# A nanobody against a Clostridium WYL domain-containing protein

The starting design is a 121-residue nanobody, modelled against the strands and adjoining loops of a WYL domain-containing protein from Clostridium sp. BL8. All structures and binding changes here are computed, not measured in the lab.

Target: MYDNYLKTSLEAHKAINIMYMKNSEITQRKIKVLKIRDEDIEAFCYLRHGIRHFRKENILAVEYIQ

Starting binder: QVQLVETGGGLVQPGGSLRLSCAASGFISNVFLSGWARQVPGKGLEWVSYILDDGRIRYQDSVKGRFTISRDNAKSTVYLQMNSLKPEDTAVYYCATLLYEGIFEPNGFSWGQGTQVTVSS

Numbering is sequential along each chain, not an antibody scheme. In the binder's CDR3, F104 lies across target N17, I18, M19, Q28, A61, V62 and E63, while L98 meets target M19. In CDR2, Y50 covers target M21 and L60, and R56 and R58 supply hydrogen bonds. CDR1's F32 rests on target A61, and framework W47 lies along target M21 and S24 to I26.

Each variant is built from and compared with the parent sequence, the best design so far.

## R58->Y, L98->I and I103->V

This variant is predicted to associate far less readily than the parent sequence. Binder R58 hydrogen-bonds to target N58 and the E57 backbone, while binder L98 and, marginally, I103 meet target M19. No reliable pose emerges, so the new contacts are unknown.

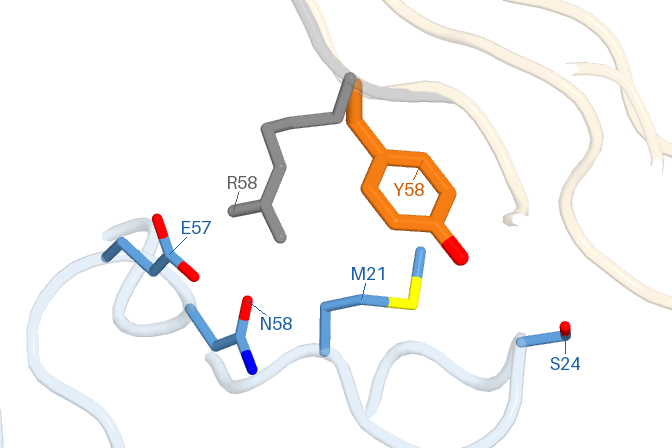
R58->Y overlaid on the parent's pose near target M21, E57 and N58, with the old side chain gray, the new orange and the target blue. Only one of the repeated predictions is pictured each time, with dashes for its possible hydrogen bonds; only those that persist from model to model count as bonds in the text.

## F32->H and L98->F

These edits severely impair predicted binding. They put a more polar ring by target A61 and a bulkier one by target M19. Either could disturb nonpolar packing, but the placement is uncertain.

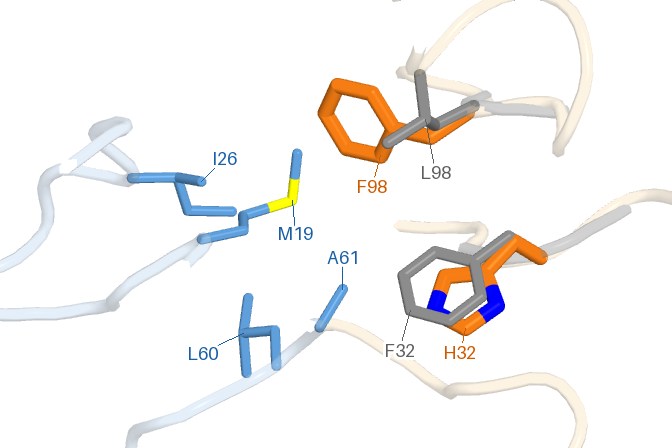
F32->H and L98->F overlaid on the parent's pose near target M19 and A61.

## Y50->N and L52->T

With these CDR2 edits, predicted binding falls. Binder Y50 covers target M21 and L60, and binder L52 grazes the latter. Small polar replacements may leave this greasy patch exposed, though no dependable pose confirms it.

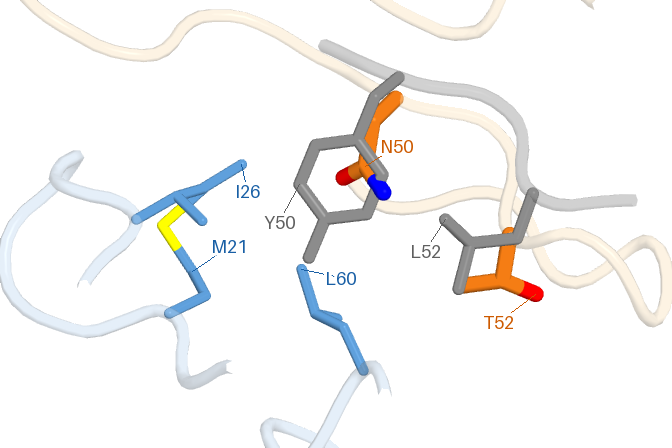
Y50->N and L52->T overlaid on the parent's pose near target M21 and L60.

## L52->S and L98->G

This variant loses heavily on predicted affinity and has no settled pose. Serine offers target L60 little nonpolar surface, and glycine removes the side chain that meets target M19.

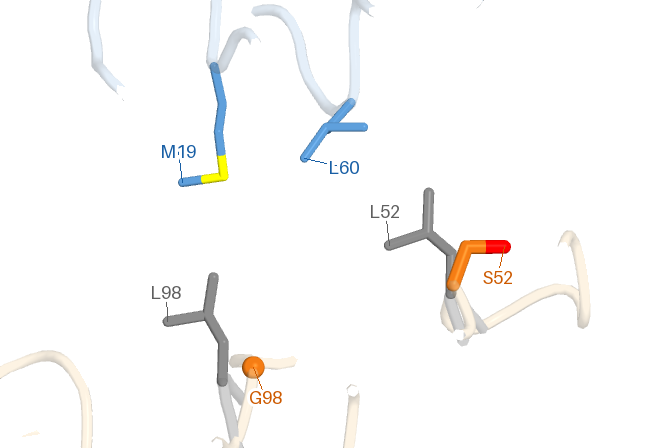
L52->S and L98->G overlaid on the parent's pose near target M19 and L60.

## F32->L, L33->H and F104->S

Predicted association is much weaker, and the binder cannot be placed reliably. Losing F104's broad footprint is a plausible cause, but the CDR1 edits also alter side chains beside target A61, I26 and L60.

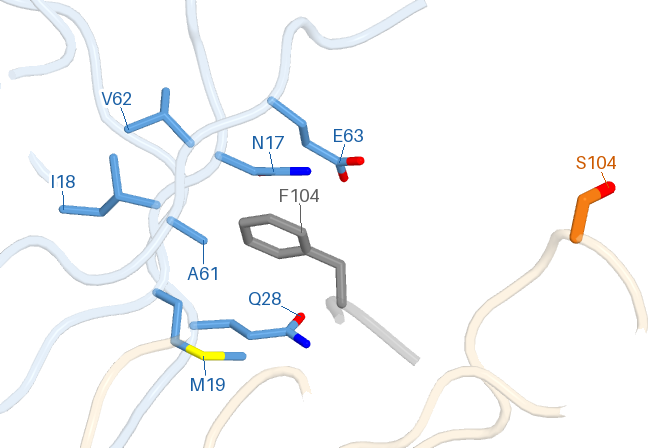
F104->S overlaid on the parent's pose near target N17, M19, Q28 and A61 to E63.

## Y50->S and L52->F

This pair impairs predicted binding. A larger ring beside target L60 apparently cannot make up for shrinking the side chain over target M21, although the pose is unresolved.

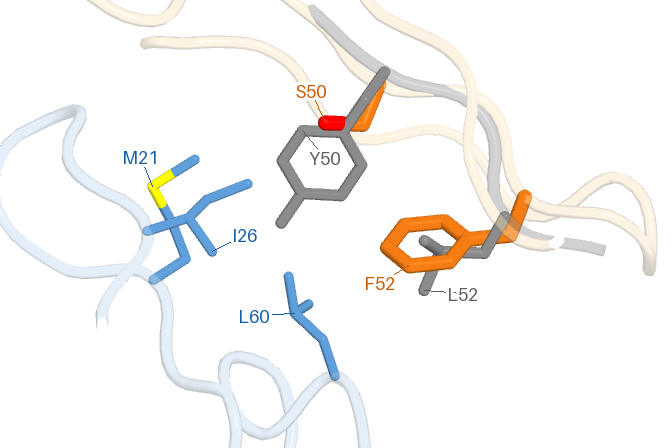
Y50->S and L52->F overlaid on the parent's pose near target M21, I26 and L60.

## R56->Y and E105->L

Predicted binding drops sharply, leaving no trustworthy pose. Binder R56 hydrogen-bonds to target Y2 and the backbone of I59 and L60, a network tyrosine is unlikely to reproduce. Binder E105 has no stable contact to lose.

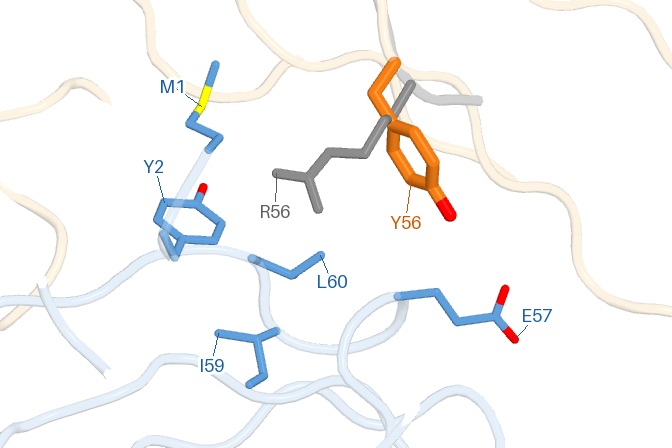
R56->Y near target Y2, I59 and L60.

## L52->M, R58->N and F109->S

The variant trails far behind on predicted affinity, with its placement unclear. Asparagine may be too short to reach target E57 as binder R58 does. Binder L52 and F109 only brush target L60 and I26, respectively.

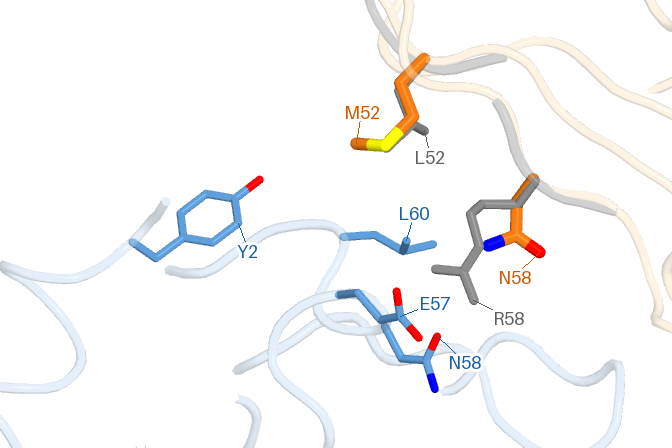
R58->N and L52->M overlaid on the parent's pose near target E57, N58 and L60.

## D53->Q, N107->T and G108->L

The modelled binder associates far less readily and finds no firm pose. None of the original residues touches the target consistently, so contacts do not explain this. Replacing glycine might distort CDR3.

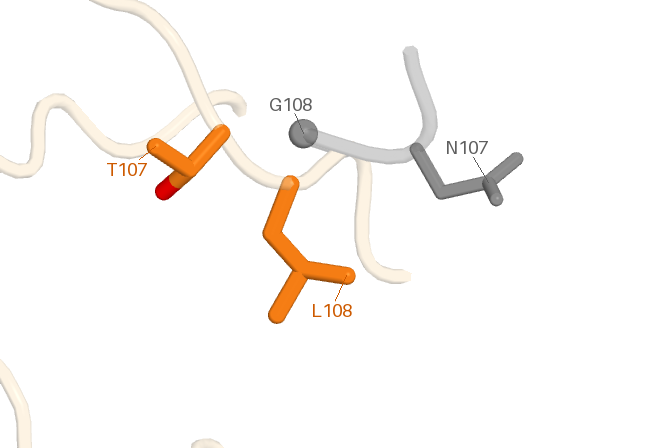
N107->T and G108->L overlaid on the parent's pose, with no target residue close enough to draw.

## Y50->R, L52->R and F104->Y

Together these edits impair predicted binding. They bring positive charges toward nonpolar target M21 and L60 and add a hydroxyl to the central CDR3 ring. Burying either could be costly, but the pose is uncertain.

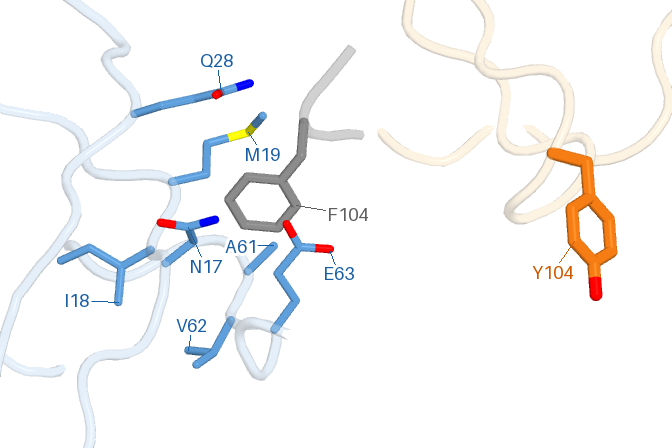
F104->Y overlaid on the parent's pose near target N17, M19, Q28 and A61 to E63.

## Y50->L, R58->Y and L98->I

With these edits, predicted binding rises substantially, and all are carried forward into a new parent sequence. Binder L50 meets target M21 and I26, where tyrosine met M21 and L60. Binder Y58 keeps the hydrogen bond to the target E57 backbone and, in place of the bond to N58, packs against target M21, E57, N58 and L60. Binder I98 stays on target M19.

Nearby, binder L52 settles on target L60, binder Q60 reaches target S24, and binder R56 bonds to the target E57 backbone, while binder W47 leaves target M21. The first variant also had Y58 and I98, but with Y50 and V103. The smaller leucine may make room for the new ring, though no edit is isolated.

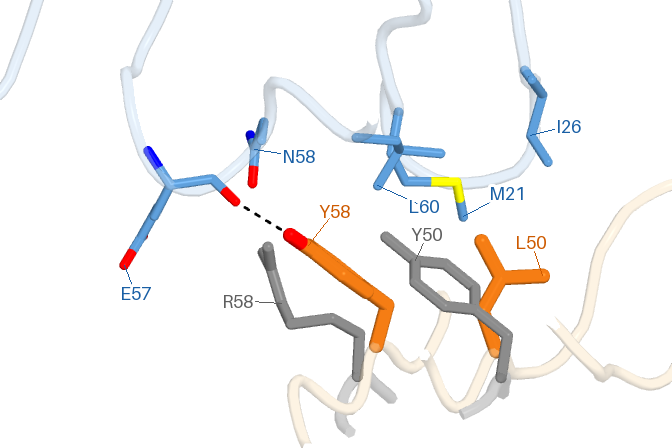
R58->Y and Y50->L near target M21, I26, E57, N58 and L60.

## L50->Y, I103->V and E105->A

This variant loses badly on predicted affinity and lacks a convincing pose. It repeats the first variant with A105 added. Tyrosines at binder 50 and 58 may crowd each other over target M21, or valine may be too short beside target M19 and A61.

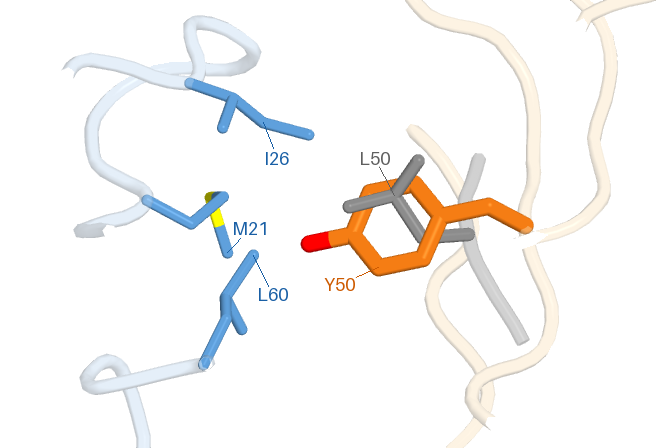
L50->Y near target M21, I26 and L60.

## G102->R and E105->A

The variant is predicted to associate more readily, and both edits join the parent sequence. Neither position holds a steady target contact before or after. Neighbouring binder I103, however, now packs against target M19 and hydrogen-bonds through its backbone to target Q28, suggesting an indirect effect of CDR3 shape or charge. The gain comes despite binder L52 easing off target L60, binder Y58 leaving target N58, and binder R56 losing its bond to target E57.

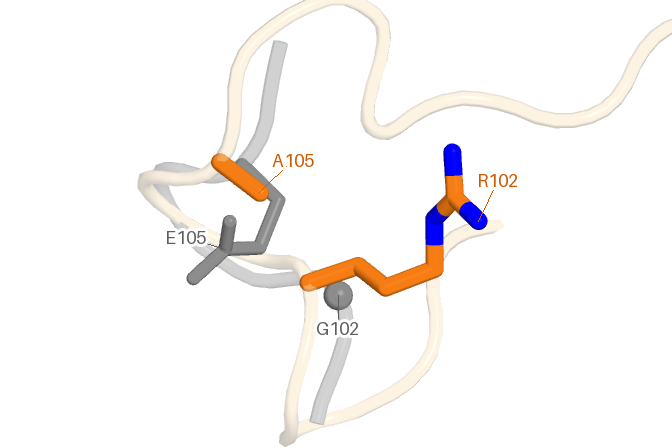
G102->R and E105->A, with no target residue close enough to draw.

## F32->L and F104->H

These edits greatly impair predicted binding. Binder L32 still meets target A61, but H104 retains only target E63 from phenylalanine's footprint, suggesting that the smaller, polar ring fits poorly. Binder R56 also loses its bond to the target L60 backbone, and extra packing on target M21 and L60 does not compensate.

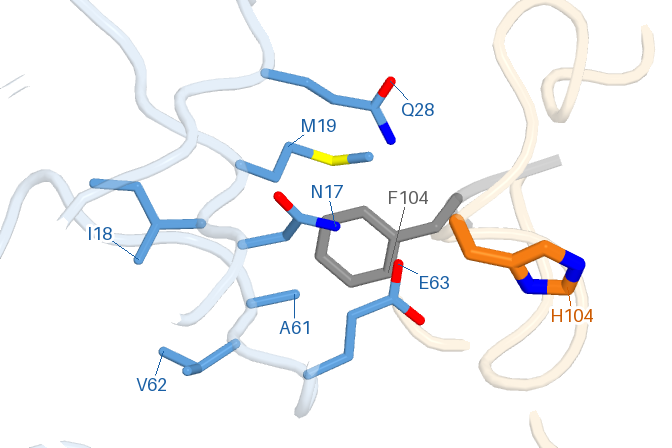
F104->H near target N17, M19, Q28 and A61 to E63.

## L33->V and I103->L

With this pair, predicted binding falls. Binder V33 loses leucine's light touch on target L60. Binder L103 still covers target M19 and A61 but lacks the backbone bond to target Q28, so isoleucine's branching may help position the loop.

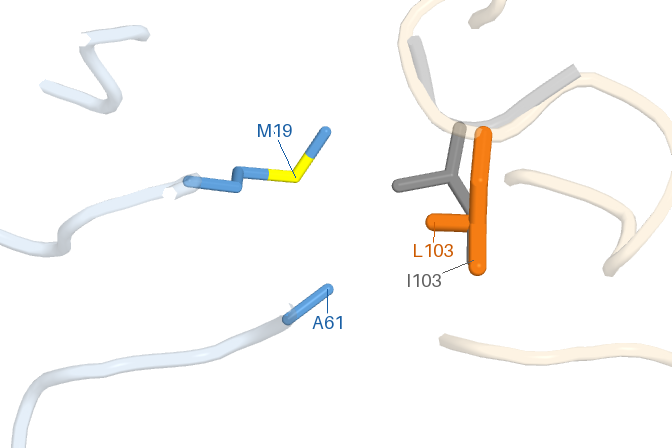
I103->L near target M19 and A61.

## L50->W, Y58->F and I103->V

The variant loses by a wide margin on predicted affinity. Binder F58 still packs but, lacking the hydroxyl, drops the bond to target E57. Binder V103 keeps target M19 and loses A61 and Q28. Binder W50 retains target M21 and I26, yet its bulk may displace binder W47, which loses target I26 and its backbone bond to S24. Binder R56 trades its bond to target Y2 for one to E57.

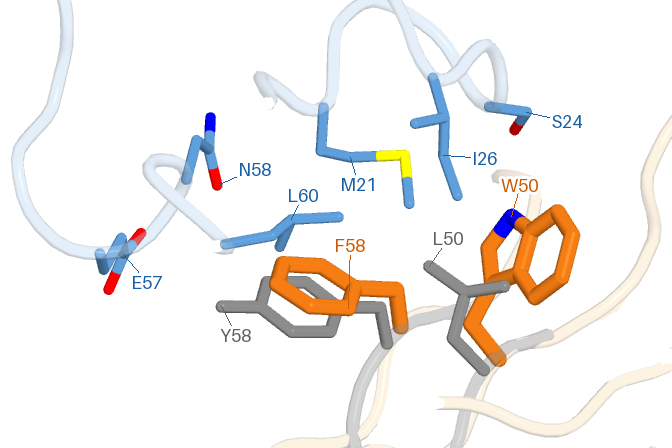
Y58->F and L50->W near target M21, S24, I26, E57 and L60.

## L50->I, R56->D and Y58->V

This variant is expected to associate far less readily. Binder I50 adds packing on target L60, but D56 loses all of arginine's hydrogen bonds and V58 reaches only target M21. Aspartate is short and cannot donate to backbone carbonyls, which probably contributes.

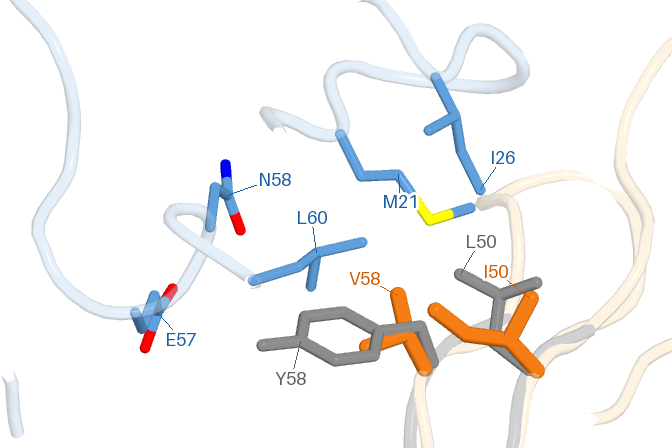
L50->I and Y58->V near target M21, I26, E57 and L60.

## L52->R and F104->Y

These edits strongly impair predicted binding and leave the pose undetermined. As in their earlier appearance, the charge beside target L60 or the hydroxyl over the target's strands could be responsible.

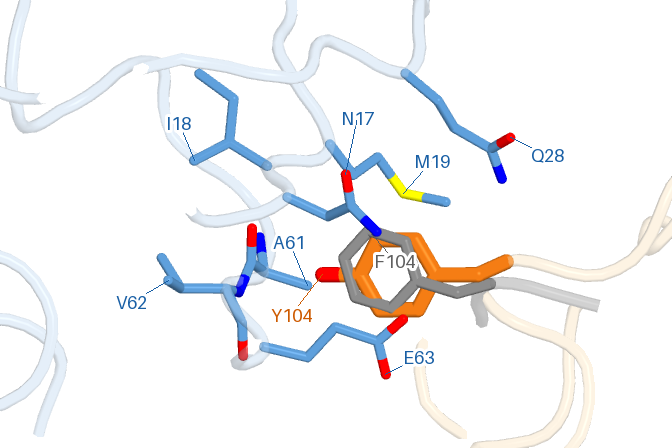
F104->Y near target N17, M19, Q28 and A61 to E63.

## L50->D and I103->T

Predicted binding falls steeply, with no credible pose. Aspartate brings charge to target M21 and I26, and threonine brings a hydroxyl to target M19 and A61. Both patches probably prefer hydrocarbon.

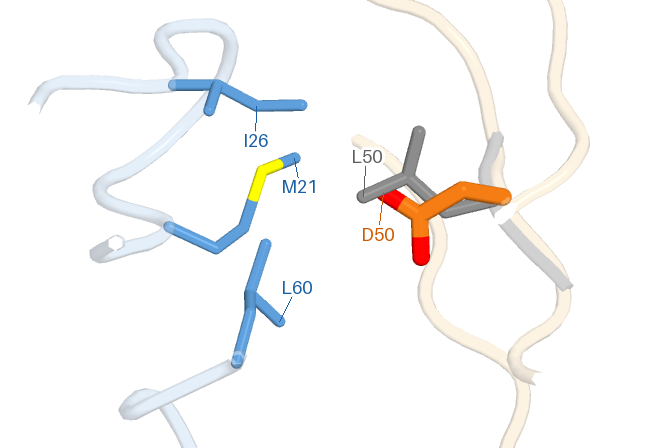
L50->D overlaid on the parent's pose near target M21, I26 and L60.

## What the predictions favor

The best design carries Y50->L, R58->Y, L98->I, G102->R and E105->A. Its predicted binding is far better than the start's, though the modelled interface is only moderately confident.

Final binder: QVQLVETGGGLVQPGGSLRLSCAASGFISNVFLSGWARQVPGKGLEWVSLILDDGRIYYQDSVKGRFTISRDNAKSTVYLQMNSLKPEDTAVYYCATILYERIFAPNGFSWGQGTQVTVSS

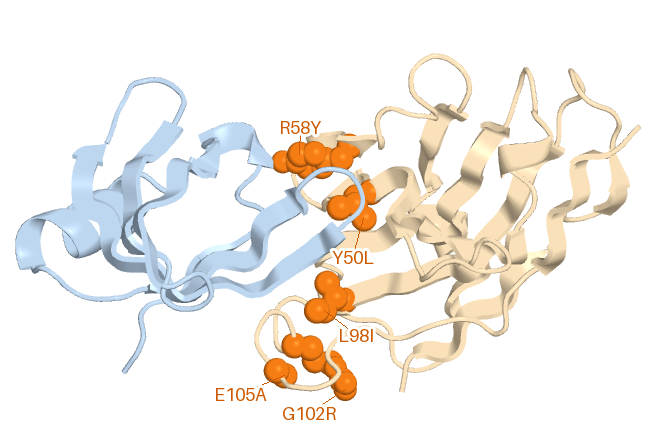
The final complex, with the target pale blue, the binder pale orange and changed side chains as orange spheres.

Every variant combines edits, so preferences at single positions are inferences. The predictions favor nonpolar cover on two target patches. Around target M19 and A61, they favor binder F104 and I103, with the latter's backbone bonded to target Q28 and binder F32 alongside. Around target M21, I26 and L60, they favor a medium aliphatic residue at binder 50 paired with tyrosine at 58, which both packs and bonds to the target E57 backbone.

At the edges, they favor a long hydrogen-bond donor, binder R56, reaching target Y2 and the I59 and L60 backbone, and binder W47 lying along target S24 to I26. Binder R102 and A105 are favored together despite making no steady contact. The predictions argue against polar or charged side chains on either nonpolar patch, a large ring at binder 50 beside an aromatic 58, and replacing binder R56, I103 or F104, even with close relatives at the last two.